Client: The target is an HTH LytTR-type domain-containing protein from Staphylococcaceae.

Target sequence: MESDVRVHLKIDEVRTITEVNINTFDRKTGESLLEHINNFTFSNLDKLGIKTSEGIFMISKSDIMFAEIFDKEITITTTEKELTTRMSLSTLQHKLAGAFFIQISKSSIINVHFIKKVNPSFSGNLIATLTNGKKVSISRRYVKNLNKALGI

Starting minibinder: QDFFADFFPDEDDRDLAIGAILGYLVVKKKMSKEEAIKKLKKELKKRGISVKKFPFSGEMSESQVKEHIDFVGEKKGKTKEFKKFLKKL

In silico complex, binder last:
Amino acid sequence: MESDVRVHLKIDEVRTITEVNINTFDRKTGESLLEHINNFTFSNLDKLGIKTSEGIFMISKSDIMFAEIFDKEITITTTEKELTTRMSLSTLQHKLAGAFFIQISKSSIINVHFIKKVNPSFSGNLIATLTNGKKVSISRRYVKNLNKALGI
Amino acid sequence: QDFFADFFPDEDDRDLAIGAILGYLVVKKKMSKEEAIKKLKKELKKRGISVKKFPFSGEMSESQVKEHIDFVGEKKGKTKEFKKFLKKL
Repeated sequence: MESDVRVHLKIDEVRTITEVNINTFDRKTGESLLEHINNFTFSNLDKLGIKTSEGIFMISKSDIMFAEIFDKEITITTTEKELTTRMSLSTLQHKLAGAFFIQISKSSIINVHFIKKVNPSFSGNLIATLTNGKKVSISRRYVKNLNKALGI
Repeated sequence: QDFFADFFPDEDDRDLAIGAILGYLVVKKKMSKEEAIKKLKKELKKRGISVKKFPFSGEMSESQVKEHIDFVGEKKGKTKEFKKFLKKL
């Protein structure tokens, strides 16, 4: 037996906070929705200042497609440009802190929303094509991260 | 010049090369998976390289194999060398 989720939007300009009320008969569903809403609100409000040689760029986390570290420098591919900054991969992962940013190799992170397709390989690694046509490899040790994020 | 030298230090790069080589042998040369693994292991042994496990899974089309070969070759700037190596197999 499947239940529908009914969502209603009401705009009230006198309010000082946004309230979300989850009325459900199922604790598991309610807890999952709550976690999703909390993650969305945090991610949607966060921007990153990326310090580069050309200045600090304020970018939306949702515009970040891919990041790769080489020799203590991370190259960040966004929808508009590439940015390079000195940062560890673990620091970037922490700052991104979103369900859609997954590690795909020892040196790289991908935003799953920008994956156009994924090609298999007999060795167990994958090659992902991003929406901008860029190709990146997914190490076999990290394929489980991709499967989990995509629900496959 | 031996293209494996550029891929040998990094496990992920080796896996990419192995996947492309197996794809070539199985899909383009029509070898069985067992024959392709044996041939690849023989070539690696000649070079002092030991790979314990080949996680053979999935399917690859001819276009996917071509795309994979190109990706591996371009990753090290050695596409001609890699294709030459494949033709010698």

Consultant: All structures and binding changes here are computed predictions, unconfirmed by measurement.

Client: Evaluate binder substitutions L22F and K33Y: better, worse, or equivalent?

Consultant: Predicted to be about equivalent. F22 packs against target F122 as L22 did, and Y33 joins it where K33 had no steady contact. Binder E11 loses its salt bridge to target R140. The extra aromatic contact brings no net gain, so the starting design remains the reference.

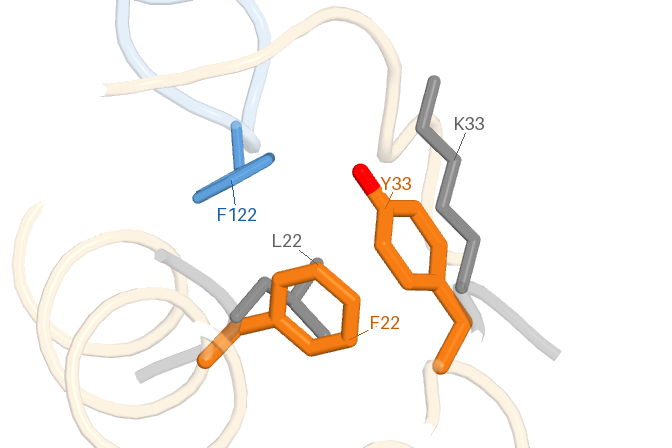
L22F and K33Y beside target F122, with old side chains gray, new ones orange and target residues blue. These views use one predicted model apiece and draw its polar contacts as dashes; the discussion ignores those that don't recur across predictions.

Client: Judge the F56D, S57W design: does binding drop?

Consultant: Yes, it is predicted to drop. Binder loop residue F56 rests against target F122, whereas D56 has no steady contact. W57 reaches F122, which S57 only grazed, but apparently cannot make up for a carboxylate replacing a hydrophobic ring. Binder E11 also loses target R140.

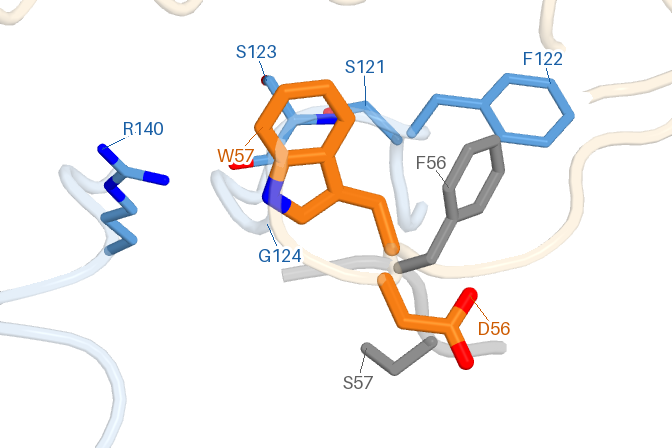
F56D and S57W near target S121, F122 and S123.

Client: Should I expect D10E with D15N to leave binding intact, or change it?

Consultant: Expect a change for the worse. Binder E10 preserves the salt bridge to target K106. In helix 2, N15 keeps the backbone hydrogen bond to target S123 but, being neutral, loses the salt bridge to R140. Binder E11 also lets go of target R140 and R141, suggesting these arginines need acidic partners.

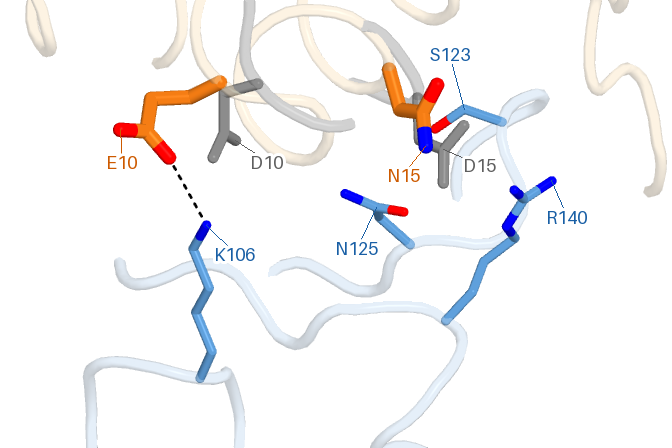
D10E and D15N with target K106, S123 and R140.

Client: Evaluate D10L with E11D: better, worse, or equivalent?

Consultant: A worse binder, by prediction. Binder D10 pairs with target K106, and E11 with target R140 and R141; neither replacement makes steady contact. Leucine lacks the charge, and aspartate is probably too short.

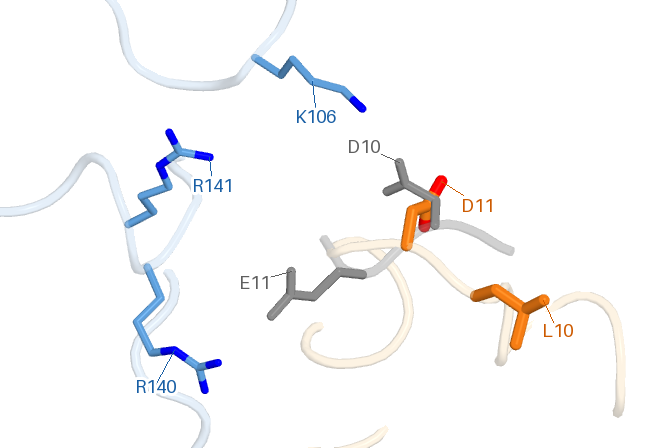
D10L and E11D with target K106, R140 and R141.

Client: Judge D12E with K28I: does binding drop?

Consultant: No, predicted binding climbs, and this becomes the reference. Binder E12 keeps D12's hydrogen bond to target S139, adds one to the K106 backbone, and packs against S105, K106 and S139. Position 28 has no steady target contact either way. Glutamate's longer reach is the likely explanation, although the pairing leaves that unproven.

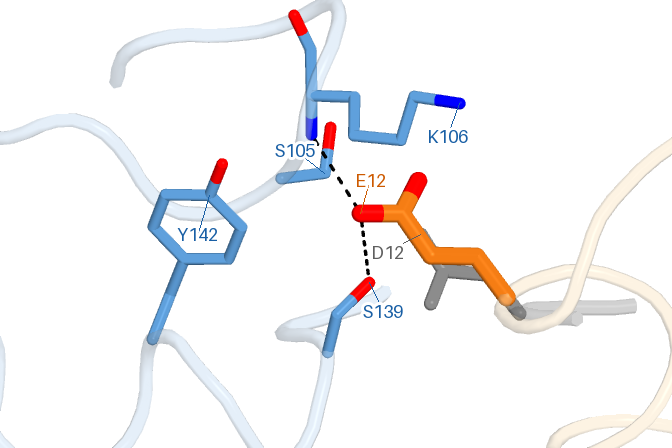
D12E among target S105, K106 and S139.

Client: Should I expect L22N with E67L to leave binding intact?

Consultant: Expect it to be far worse. L22N puts a polar group where the binder packed on target F122. E67L, in helix 4, removes the carboxylate that formed a salt bridge with target K117 and a hydrogen bond with N119. No reliable pose emerges, and either loss could be responsible.

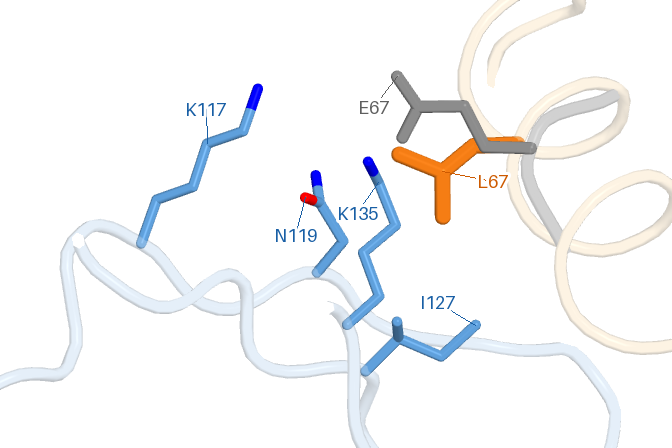
E67L near target K117, N119 and K135.

Client: Evaluate E12R with L16T: better, worse, or equivalent?

Consultant: Far worse in the prediction, with the binder's placement uncertain. E12R replaces the acid fitted against target S105, K106 and S139 with a bulky positive group, plausibly unwelcome beside lysine. L16T shrinks a side chain that rested on target S137.

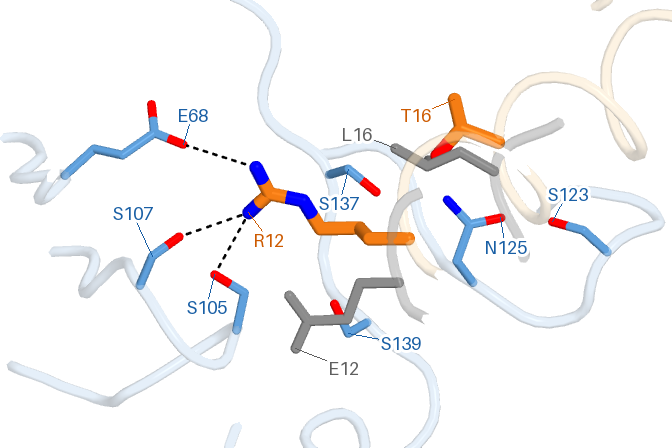
E12R and L16T near target S105, S137 and S139.

Client: Judge D15W with H68L: does binding drop?

Consultant: Yes, predicted binding drops sharply. Binder W15 retains the backbone hydrogen bond to target S123 and lies against R140, but the salt bridge is gone. L68 touches target I127, as H68 did, plus S121. Binder E11 loses target R140, and E12 its bond to the K106 backbone. Added packing seems a poor trade for this polar network.

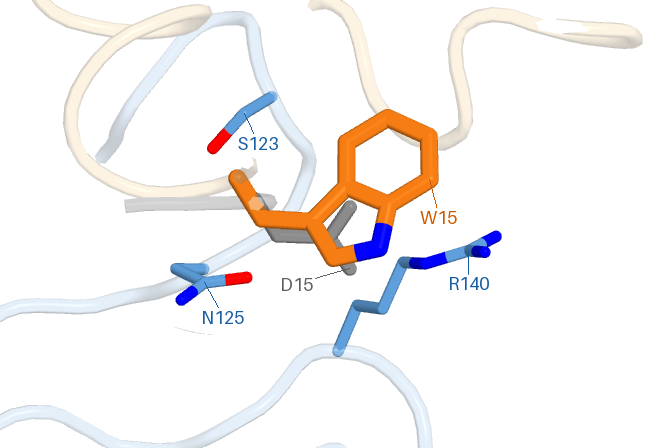
D15W with target S123, N125 and R140.

Client: Should I expect L22I with F56Y to change binding?

Consultant: Yes, for the worse, according to the prediction. Binder I22 still packs on target F122, but Y56 only brushes the ring that F56 sat against. The added hydroxyl may suit this hydrophobic cluster poorly, though isoleucine's different shape could contribute.

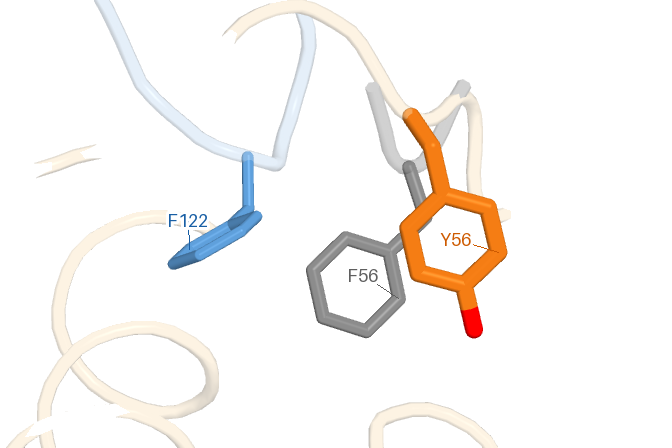
F56Y beside target F122.

Client: Evaluate M60P with H68Q: better, worse, or equivalent?

Consultant: Predicted to be far worse. Binder loop residue M60 covers target P120, S121 and F122; P60 keeps only F122. Residue 68 leaves target I127 to touch F122 and hydrogen-bond with S123, while binder E11 loses target R140 and R141. The binder appears to shift on the surface.

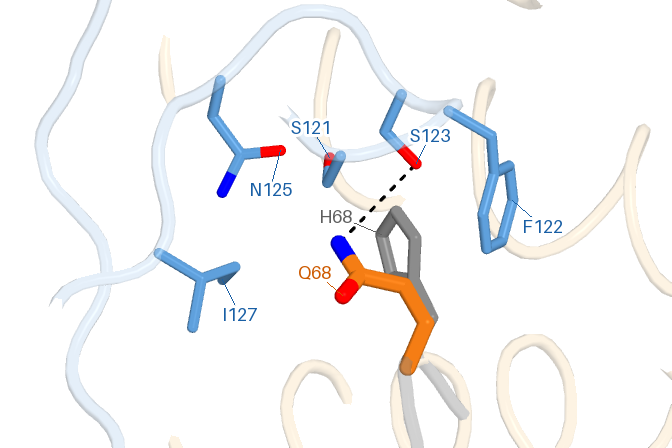
H68Q near target F122, S123 and I127, with the old binder laid onto the new pose.

Client: Judge V27I with K75E: does binding drop?

Consultant: Yes, a drop is predicted. Binder I27 contacts target F122 just as V27 did. K75 barely reached the target's E68, and E75 has no steady contact. Binder E67 gains a salt bridge to target K135, while D15 loses packing on target R140. These contacts do not clearly explain the decline.

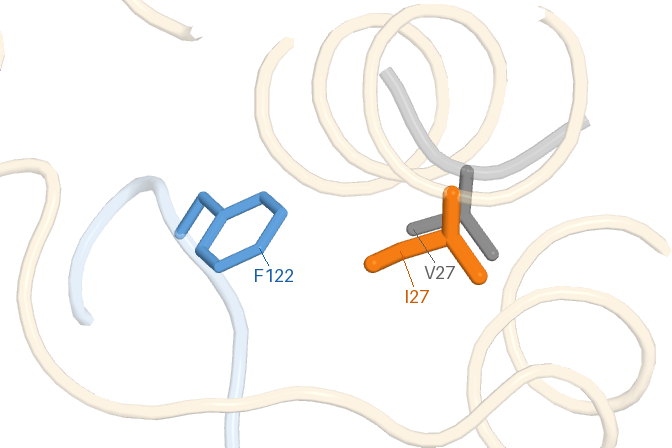
V27I beside target F122.

Client: Should I expect M60P with H68E to leave binding intact?

Consultant: Expect a change for the better, making this the reference. Binder P60 packs on target P120 and F122, giving up methionine's S121 contact. Binder E68 keeps histidine's contact with target I127 and adds a hydrogen bond to S121. This design differs from the glutamine version only at position 68, so glutamate accounts for the gap between them, perhaps because a carboxylate accepts serine's hydrogen bond well.

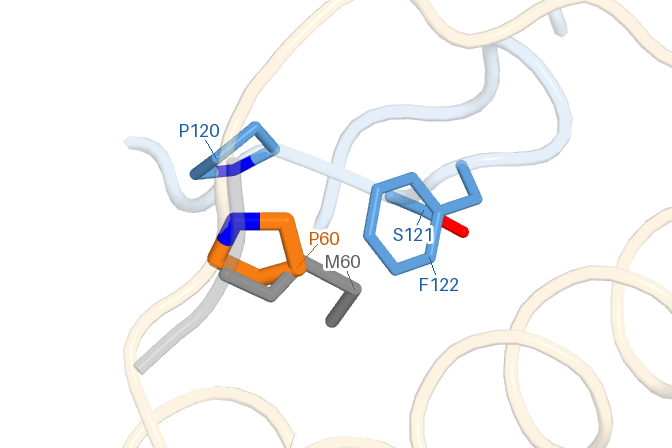
M60P with target P120, S121 and F122.

Client: Evaluate E12I with Q64W: better, worse, or equivalent?

Consultant: Far worse by prediction, with no dependable pose. Isoleucine's side chain cannot make binder E12's hydrogen bonds to target S139 and the K106 backbone. Q64W puts a large ring where glutamine hydrogen-bonded to target N119. Both polar sites may resist hydrophobic replacements.

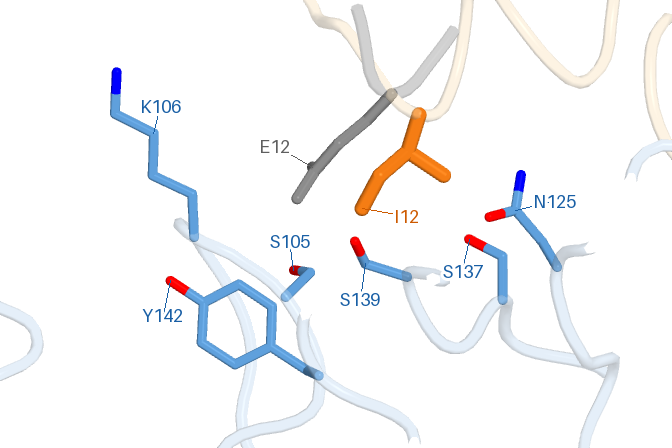
E12I near target S105, K106 and S139.

Client: Judge G19Q with K33R: does binding drop?

Consultant: Yes, steeply in the prediction, and the pose becomes uncertain. Binder G19 only skims target S121 and S123, and K33 skims F122. Glycine may leave room for close approach that glutamine blocks, but arginine's effect cannot be separated.

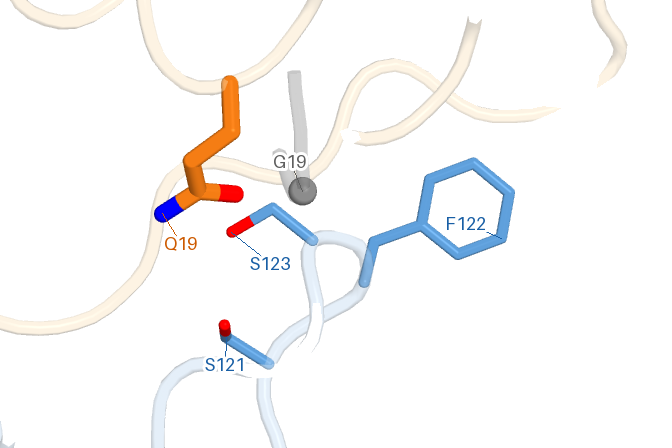
G19Q near target S121, F122 and S123.

Client: Should I expect I18L with G58K to change binding?

Consultant: Yes, it is predicted to improve, giving a new reference. Binder position 18 goes from grazing target S123 to no steady contact. K58 packs on target P120, which glycine hardly touched. Binder P55, S57 and E59 gain contact with target F122, although L16 leaves S137. The loop seems to settle more closely around the target's ring.

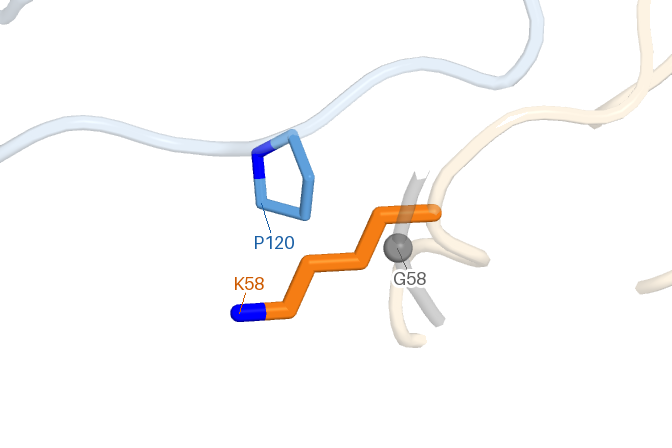
G58K beside target P120.

Client: Evaluate binder E12K with E68H: better, worse, or equivalent?

Consultant: Predicted to be far worse, without a trustworthy pose. E12K reverses the charge beside target K106 and S139, and E68H removes the carboxylate bonded to target S121. Earlier references accommodate H68, so suspicion falls more on the lysine.

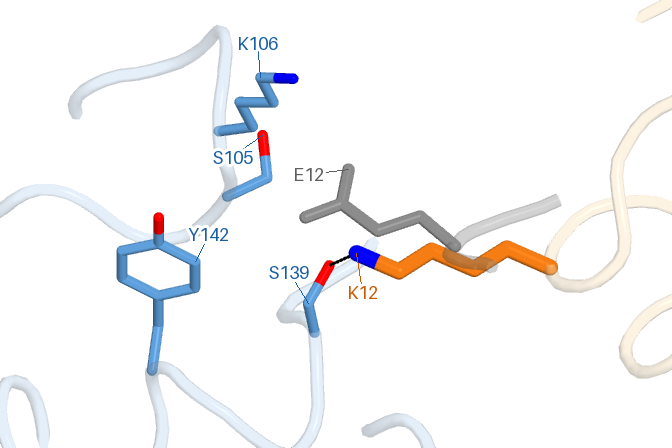
E12K near target S105, K106 and S139.

Client: Judge V26L with K58I: does binding drop?

Consultant: Yes, predicted binding falls a long way. Binder L26 still touches target F122, and I58 still touches P120. However, binder P55 and S57 lose their packing on F122, and S57 its backbone-to-backbone hydrogen bond with that residue. Either the larger leucine or the branched isoleucine may displace the loop.

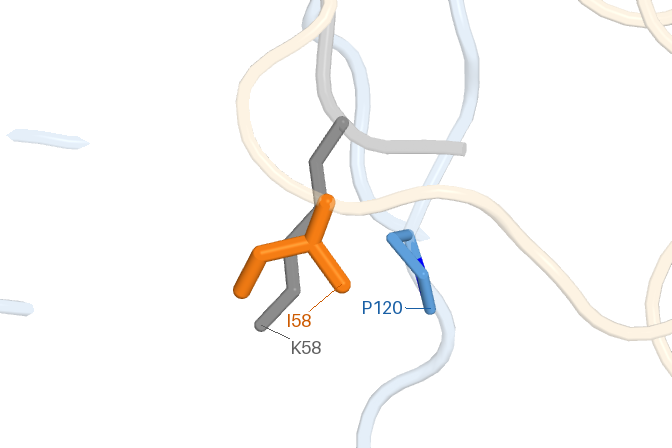
K58I beside target P120.

Client: Which design is best overall?

Consultant: The one carrying D12E, I18L, K28I, G58K, M60P and H68E. It is predicted to bind far better than the start, with a confidently modelled interface.

Final sequence: QDFFADFFPDEEDRDLALGAILGYLVVIKKMSKEEAIKKLKKELKKRGISVKKFPFSKEPSESQVKEEIDFVGEKKGKTKEFKKFLKKL

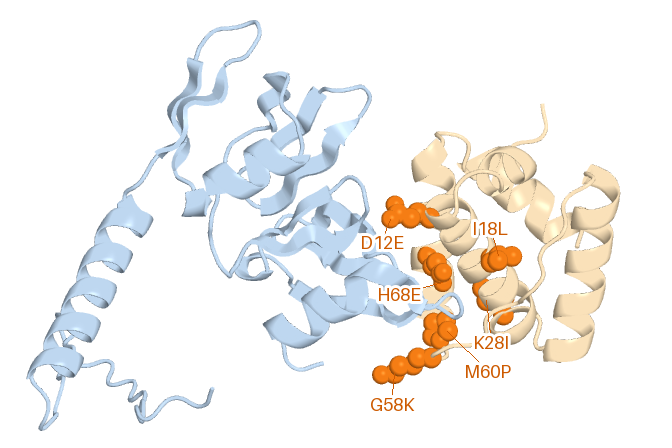
The final complex, target pale blue and binder pale orange, with side chains that differ from the start as orange spheres.

Client: What does this target want from a binder?

Consultant: The predictions favor a close, largely hydrophobic fit around target F122, supplied by binder L22, V26, V27 and loop residues 55 to 60. That loop keeps phenylalanine at 56, bonds through the S57 backbone, and covers target P120 with K58 and P60.

They also favor acids facing the target's basic and polar residues. Binder D10 pairs with target K106, E11 with R140 and R141, and D15 with R140, while E12 reaches S139 and the K106 backbone. On helix 4, binder Q64 bonds to target N119, E67 to K117 and N119, and E68 to S121. Binder F71 adds a ring against target I127 and K135 through S137.

Since the substitutions come in pairs, individual effects are mostly inferred. Still, the predictions argue against removing those acids, shortening E11, placing positive charge at 12, enlarging G19, or adding polarity at 22 or 56. Extra bulk near target F122 offers no predicted benefit by itself, and preserving the loop's fit appears to matter more.